Q: The target is a type II toxin-antitoxin system RelE/ParE family toxin: MYSLEVERSCEAVIRKRCKKNKVLREALEKKIKQVLVNPHAFKPLRAPLENTWRVHILGSFVLIYDIDEKRKVVRLLKFAHHDEAYD
The starting binder is a nanobody, numbered sequentially: EVQLVESGGGLVQPGGSLRLSCTASGMKFPNNTMGWYRQAPGNQRELAATITSGGRTNYADSVKGRFTISRDKNTVYLQMNSLKPEDTAVYYCHLRLGLGGLSLGEYWGQGTQVTVSS

Predicted starting complex, target first:
Amino acid sequence: MYSLEVERSCEAVIRKRCKKNKVLREALEKKIKQVLVNPHAFKPLRAPLENTWRVHILGSFVLIYDIDEKRKVVRLLKFAHHDEAYD
Amino acid sequence: EVQLVESGGGLVQPGGSLRLSCTASGMKFPNNTMGWYRQAPGNQRELAATITSGGRTNYADSVKGRFTISRDKNTVYLQMNSLKPEDTAVYYCHLRLGLGGLSLGEYWGQGTQVTVSS
């Protein structure tokens, strides 16, 4: 199982979006656990975001991460509504 | 996987001291909370003390001033002074992994018996 790091801005969005939304919080918790077990199982992004992966949450949100294979660390980079994720 | 190994329990007279320790192996999460919960026979498990990876502590009112929690990376310690018969319980090490308000896992040790008796 991989270790977890998070960009400060990503963590803030997670806290804000999940504070009063139990369904989103539980879905995100489940997905992050799945990512930590097998981070390569999800969709990789193409250039210029190569070496990053994305996973959908409840169909409308996207979690973007990269993998530091040397340290066995998943780094959460962005959590956003899919309309905003690639801007 | 994550494992919690506890030590330091035993039998002590009232007014005595014990020091519990617990080491979390397999943990790779920098943000976590470790602590001790206790359960006396016939009662629900209750918080005794917690400490975050950043060093913030929290104590149950019943142990404030007598118990001190500390940690060194993945090992948590509970110094228990001025022990009373009411402190008799099984003490469980607890690890909570969290991020941005999320709960990403909880882990419990097997428990260590603390008995305060003449």
């Amino acid at each position: 199982m991989y270790s977890l790091e998070v960009e400060r801005s990503c963590e803030a969005v997670i806290r804000k979006r999940c504070k009063k939304n139990k369904v989103l919080r539980e879905a995100l918790e489940k997905k992050i656990k799945q990512v930590l077990v097998n981070p390569h199982a999800f969709k990789p992004l193409r250039a210029p975001l190569e070496n990053t992966w994305r996973v959908h949450i409840l169909g409308s949100f996207v979690l973007i991460y990269d993998i530091d294979e040397k340290r066995k660390v998943v780094r959460l980079l962005k959590f956003a509504h899919h309309d905003e994720a690639y801007d | 996987e994550v494992q919690l190994v506890e030590s330091g329990g035993g039998l002590v007279q009232p007014g005595g001291s014990l020091r519990l320790s617990c080491t979390a192996s397999g943990m790779k999460f920098p943000n976590n909370t470790m602590g001790w919960y206790r359960q006396a026979p016939g009662n629900q498990r209750e918080l005794a003390a917690t400490i975050t990876s950043g060093g913030r502590t929290n104590y149950a009112d019943s142990v404030k001033g007598r118990f001190t929690i500390s940690r060194d990376k993945n090992t948590v310690y509970l110094q228990m002074n001025s022990l009373k018969p009411e402190d008799t319980a099984v003490y469980y090490c607890h690890l909570r992994l969290g991020l941005g308000g999320l709960s990403l896992g909880e882990y419990w040790g097997q428990g260590t018996q603390v008995t305060v008796s003449s």
Where do they meet?

A: At a site combining target helices (E11 to C18, R25 to L36), strands (S3 to V6, L76) and the N-terminal loop. The binder's CDR1 lies against target S3 and L4, while its CDR3 reaches the helices. All structures and binding effects here are predictions from modelled interfaces, not measurements.

Q: Each step changes the parent sequence, the best binder so far. Should I prioritize G to L at position 101, L to F at 102 and S to T at 103?

A: No; predicted binding falls sharply. In the parent, L102 nestles among target I14, C18, R25, L28 and E29, S103's backbone hydrogen-bonds to E29, and G101 grazes R25. The variant has no reliable placement; added bulk may crowd this patch.

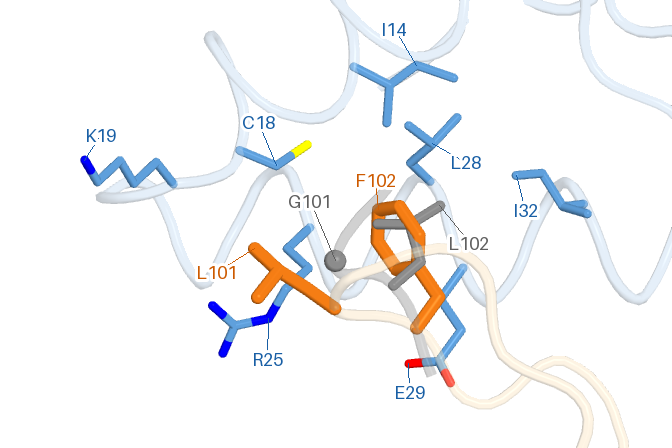
L to F at position 102 and G to L at 101 near target I14, C18 and L28, with old side chains gray, new ones orange and target residues blue. Throughout, dashed lines are the polar contacts of just the one model drawn; a bond that most other predictions lack is treated as absent in the text.

Q: Which way does binding move with F to R at position 29 and L to E at 99?

A: Steeply downward in the prediction. Both original residues touch target L4, and L99 also meets V6 and E11. No dependable arrangement emerges, plausibly because charges suit that largely greasy surface poorly.

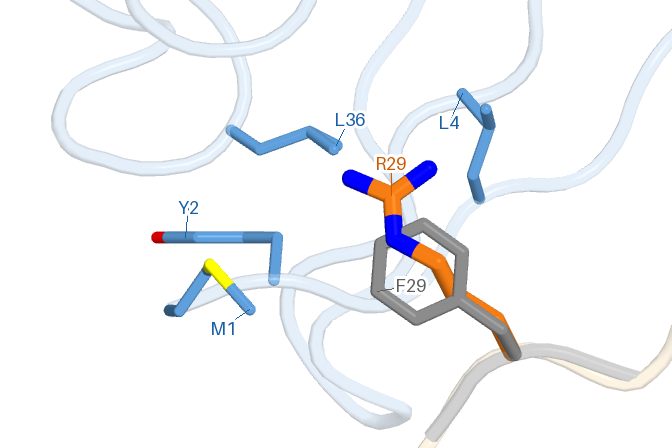
F to R at position 29, overlaid on the parent's pose, near target L4 and L36.

Q: Does G to S at position 100 bind more tightly or more loosely?

A: More loosely, as modelled, and its position is uncertain. G100 hydrogen-bonds to target E11 through its backbone, so glycine's flexibility may help.

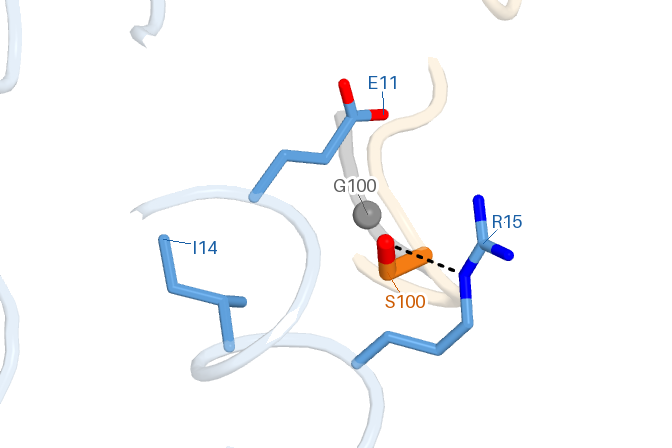
G to S at position 100 beside target E11, I14 and R15.

Q: Are G to Y at position 101, L to H at 102 and S to R at 103 tolerated?

A: No, much predicted affinity is lost. The new contacts are unresolved, but polar histidine seems a poor substitute for leucine beside target I14 and L28. The larger neighbors could also contribute.

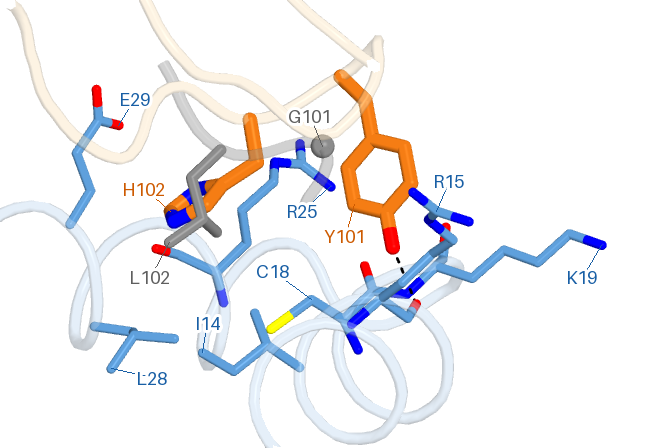
L to H at position 102 and G to Y at 101 near target I14, R25 and L28.

Q: Is G to S at position 100, with L to V at 102 and S to M at 103, worth making?

A: No; expected binding drops heavily, with no settled placement. S100 already scores poorly alone, and shorter valine may underfill leucine's space between the target helices.

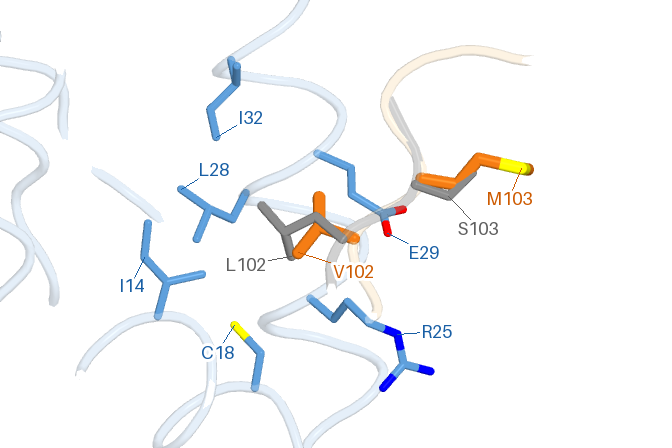
L to V at position 102 and S to M at 103, overlaid on the parent's pose, near target I14, L28 and E29.

Q: What direction do L to Y at position 102 and S to H at 103 take?

A: Far downward, by prediction. The parent fits closely around target L28 and E29, perhaps too closely for rings, though the variant's geometry is unclear.

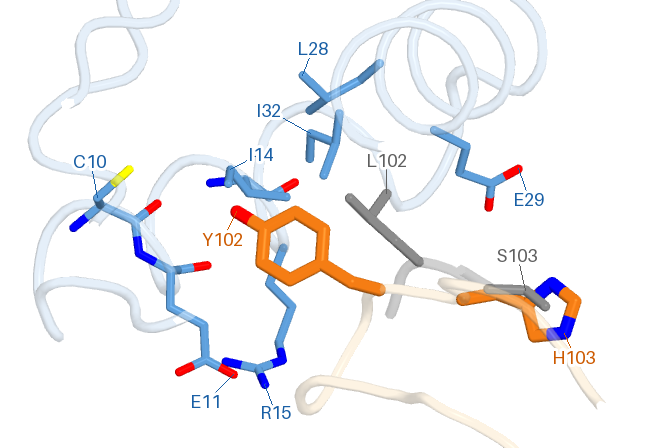
L to Y at position 102 and S to H at 103, overlaid on the parent's pose, near target I14, L28 and E29.

Q: Is L to R at position 102 alone tighter or looser?

A: Much looser, as computed, with no trustworthy fit. This step isolates L102, whose pocket between the target helices apparently favors a compact hydrocarbon over a long, charged side chain.

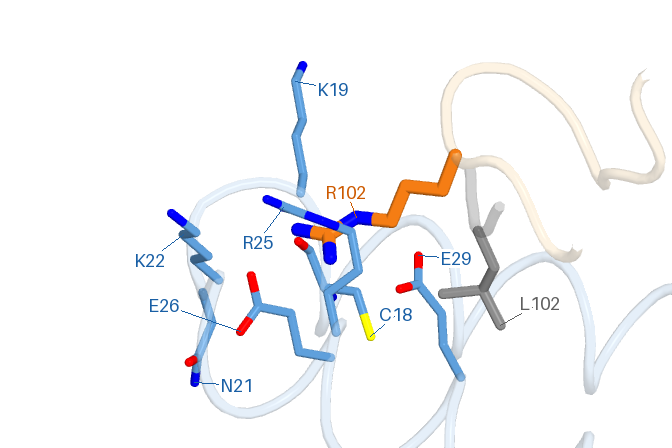
L to R at position 102, overlaid on the parent's pose, near target C18, R25 and E29.

Q: Does affinity survive R to K at position 96 and E to D at 106?

A: Yes, and predicted affinity even improves, making this the parent sequence. Neither position steadily touches the target before or after, but binder K28 gains a backbone-to-backbone hydrogen bond with target L4. These shorter, charge-preserving changes may act indirectly through loop shape.

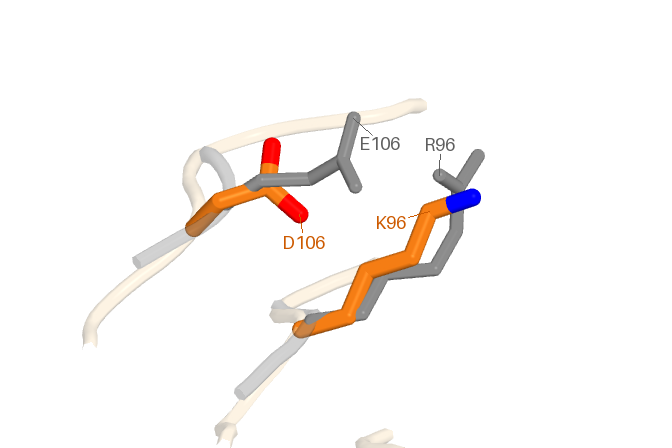
R to K at position 96 and E to D at 106, with no target residue close enough to draw.

Q: Should I prioritize T to N at position 52 with L to M at 102?

A: No; computed binding falls a long way, and placement is unreliable. T52 has no lasting target contact, so suspicion falls on flexible methionine replacing branched leucine in the pocket, though neither change is isolated.

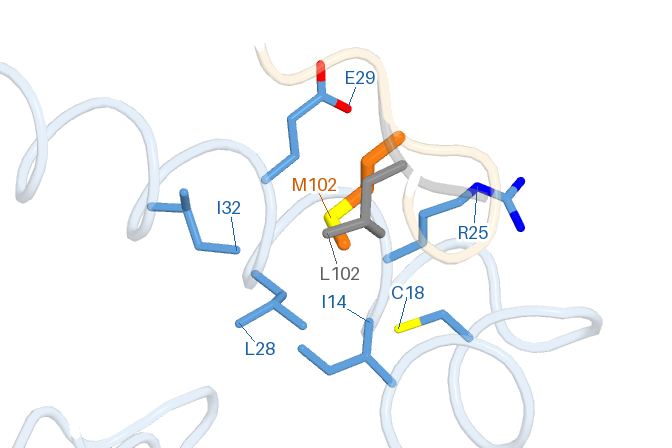
L to M at position 102 among target I14, C18, L28 and E29.

Q: Where does binding go with F to W at position 29, N to R at 31 and G to S at 100?

A: Downward, in the model. W29 keeps phenylalanine's contacts with target L4 and L36. R31 turns a hydrogen bond with target E11 into a salt bridge but approaches positively charged R15. S100 hydrogen-bonds to E11's backbone and touches R15. Repulsion or the lost glycine may outweigh the salt bridge.

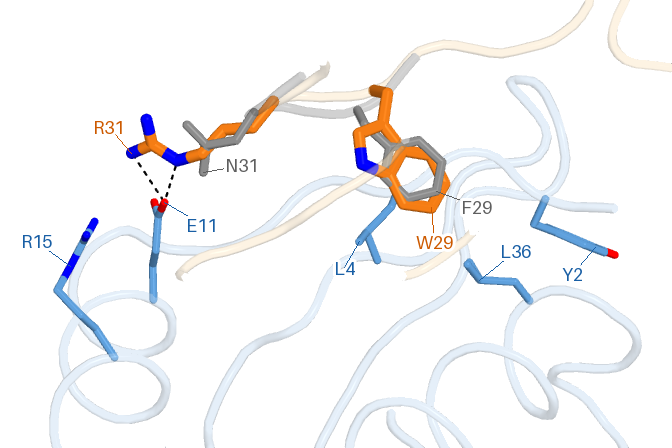
F to W at position 29 and N to R at 31 near target L4, E11, R15 and L36.

Q: Do F to P at position 29, L to I at 99 and Y to L at 107 tighten or loosen binding?

A: They are predicted to loosen it. P29 gives up target L4 and L36, I99 keeps V6 but trades E11 for L4, and L107 loses a faint touch on M1. Binder M27 also leaves M1, and K28 loses its hydrogen bonds to S3 and L4, suggesting proline disturbs CDR1's seating.

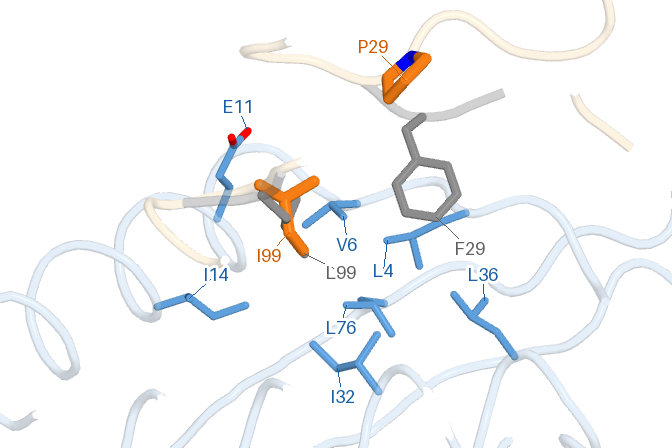
L to I at position 99 and F to P at 29 near target L4, V6 and L36.

Q: Are G to N at position 26, N to S at 31 and G to R at 101 tolerated?

A: No, expected affinity drops greatly, without a clear binding arrangement. In the parent, G26 brushes target S3, N31 hydrogen-bonds to E11, and G101 skims R15 and R25. Arginine there could be repelled by both.

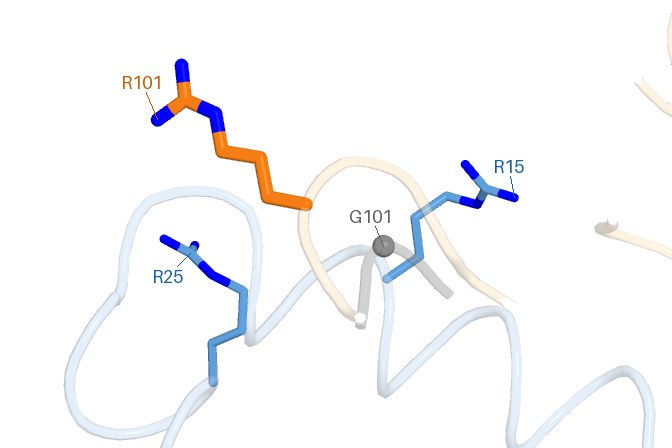
G to R at position 101 near target R15 and R25.

Q: Should I make N to S at position 31 by itself?

A: Yes; predicted binding rises, and this becomes the parent sequence. The hydrogen bond to target E11 disappears, while binder L99 gains contact with L4, perhaps a favorable trade. This points to the glycine changes as the previous step's problem.

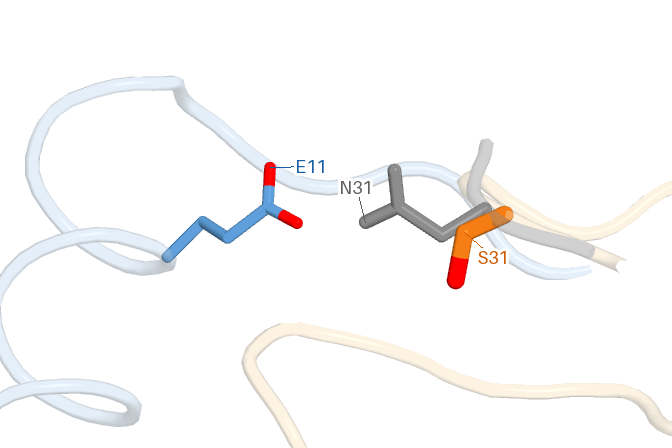
N to S at position 31 near target E11.

Q: Which direction follows F to Y at position 29 and L to M at 104?

A: Strongly downward, as predicted, with the fit undetermined. F29 rests against target L4 and L36, where a hydroxyl may be unwelcome, and L104 against E29 and I32. Either change could be responsible.

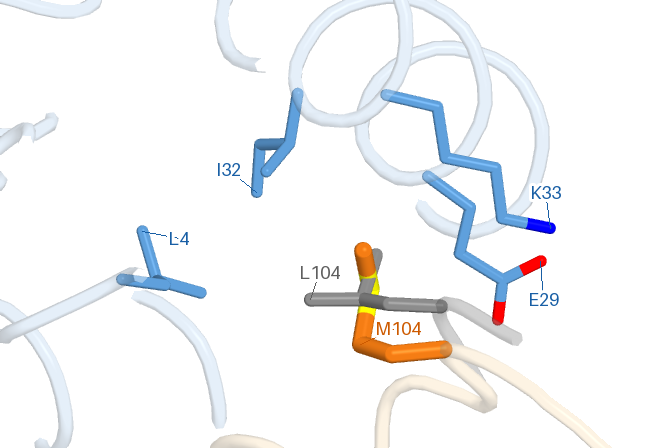
L to M at position 104 near target E29, I32 and K33.

Q: Is M to V at position 27 with L to M at 104 tighter or looser?

A: Far looser, by calculation. M104 keeps target E29 and I32 and adds K33, but V27 loses M1 and Y2. Binder K28's bond to S3 and L99's contact with L4 also vanish. Valine may be too short, although M104 appears in both of these weakened variants.

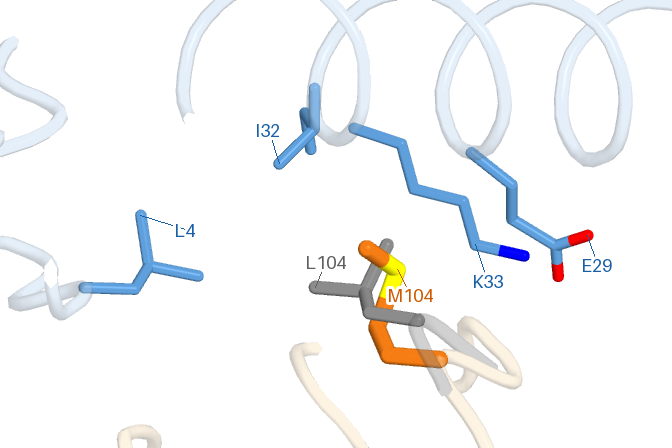
L to M at position 104 beside target L4, E29, I32 and K33.

Q: Is affinity kept with T to S at position 52, N to K at 58 and L to V at 97?

A: Yes, modelled affinity improves, so all three enter the parent sequence. None holds a target contact before or after. Binder L99 shifts from target E11 to L76, a better chemical match, but the contacts don't reveal which change matters.

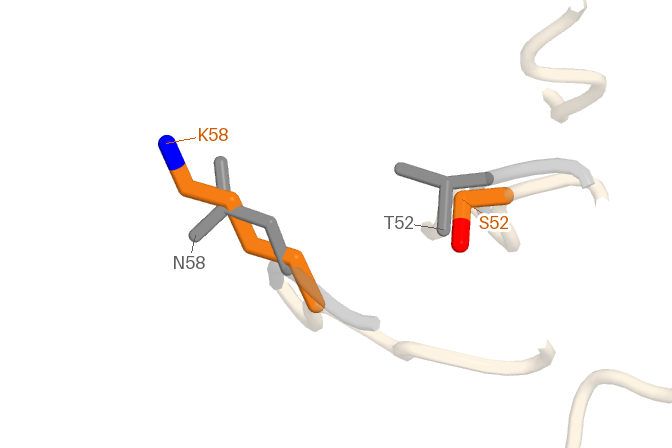
T to S at position 52 and N to K at 58, with no target residue near enough to draw.

Q: Should I prioritize M to I at position 27, G to N at 100 and L to R at 104?

A: No; predicted binding falls severely, with no credible placement. The changes put at risk the parent's contacts with target M1 and Y2, E11, and E29 and I32, respectively. Arginine may particularly dislike hydrophobic I32.

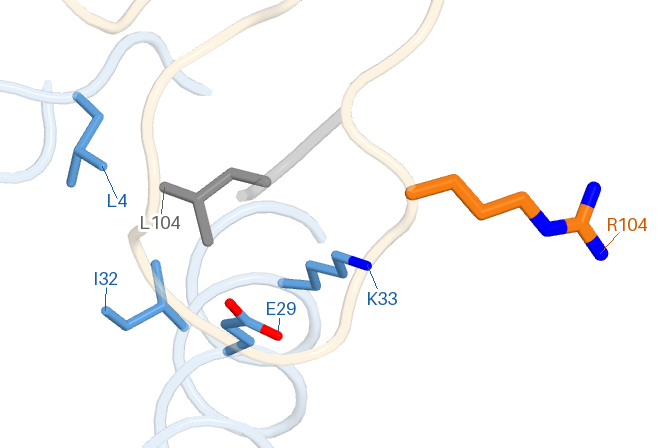
L to R at position 104, overlaid on the parent's pose, near target E29, I32 and K33.

Q: Which design is best overall?

A: The one carrying S31, S52, K58, K96, V97 and D106. It is predicted to bind far better than the start, with moderate confidence in its interface: EVQLVESGGGLVQPGGSLRLSCTASGMKFPSNTMGWYRQAPGNQRELAATISSGGRTKYADSVKGRFTISRDKNTVYLQMNSLKPEDTAVYYCHLKVGLGGLSLGDYWGQGTQVTVSS

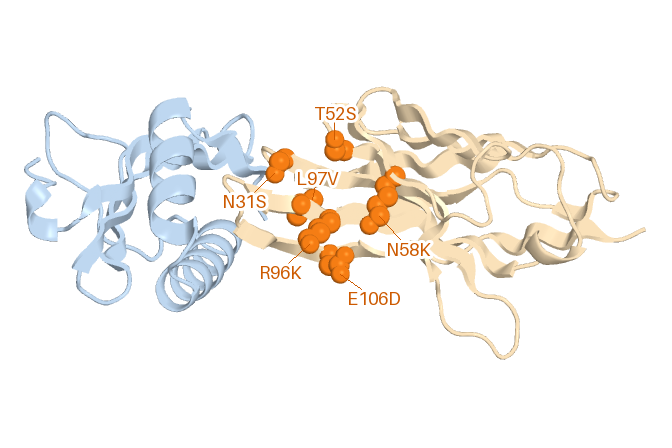
The final complex, with the target pale blue, the binder pale orange and side chains differing from the start as orange spheres.

Q: What does this target want from a binder?

A: The predictions favor hydrophobic contacts secured by backbone hydrogen bonds. In CDR1, M27 covers target M1 and Y2, K28's backbone bonds to S3 and L4, F29 meets L4 and L36, and P30 lies along L4 to V6. In CDR3, they favor leucine at 99 against target V6 and L76, at 102 between the helices, and at 104 against E29 and I32. The backbones of G100 and S103 bond to target E11 and E29.

They disfavor replacing L102 or G100, putting charges against hydrophobic patches, and adding positive charge near target R15, though most of that evidence comes from combined changes. The predicted gains come from a small residue at binder position 31 and mostly conservative changes outside the contact surface.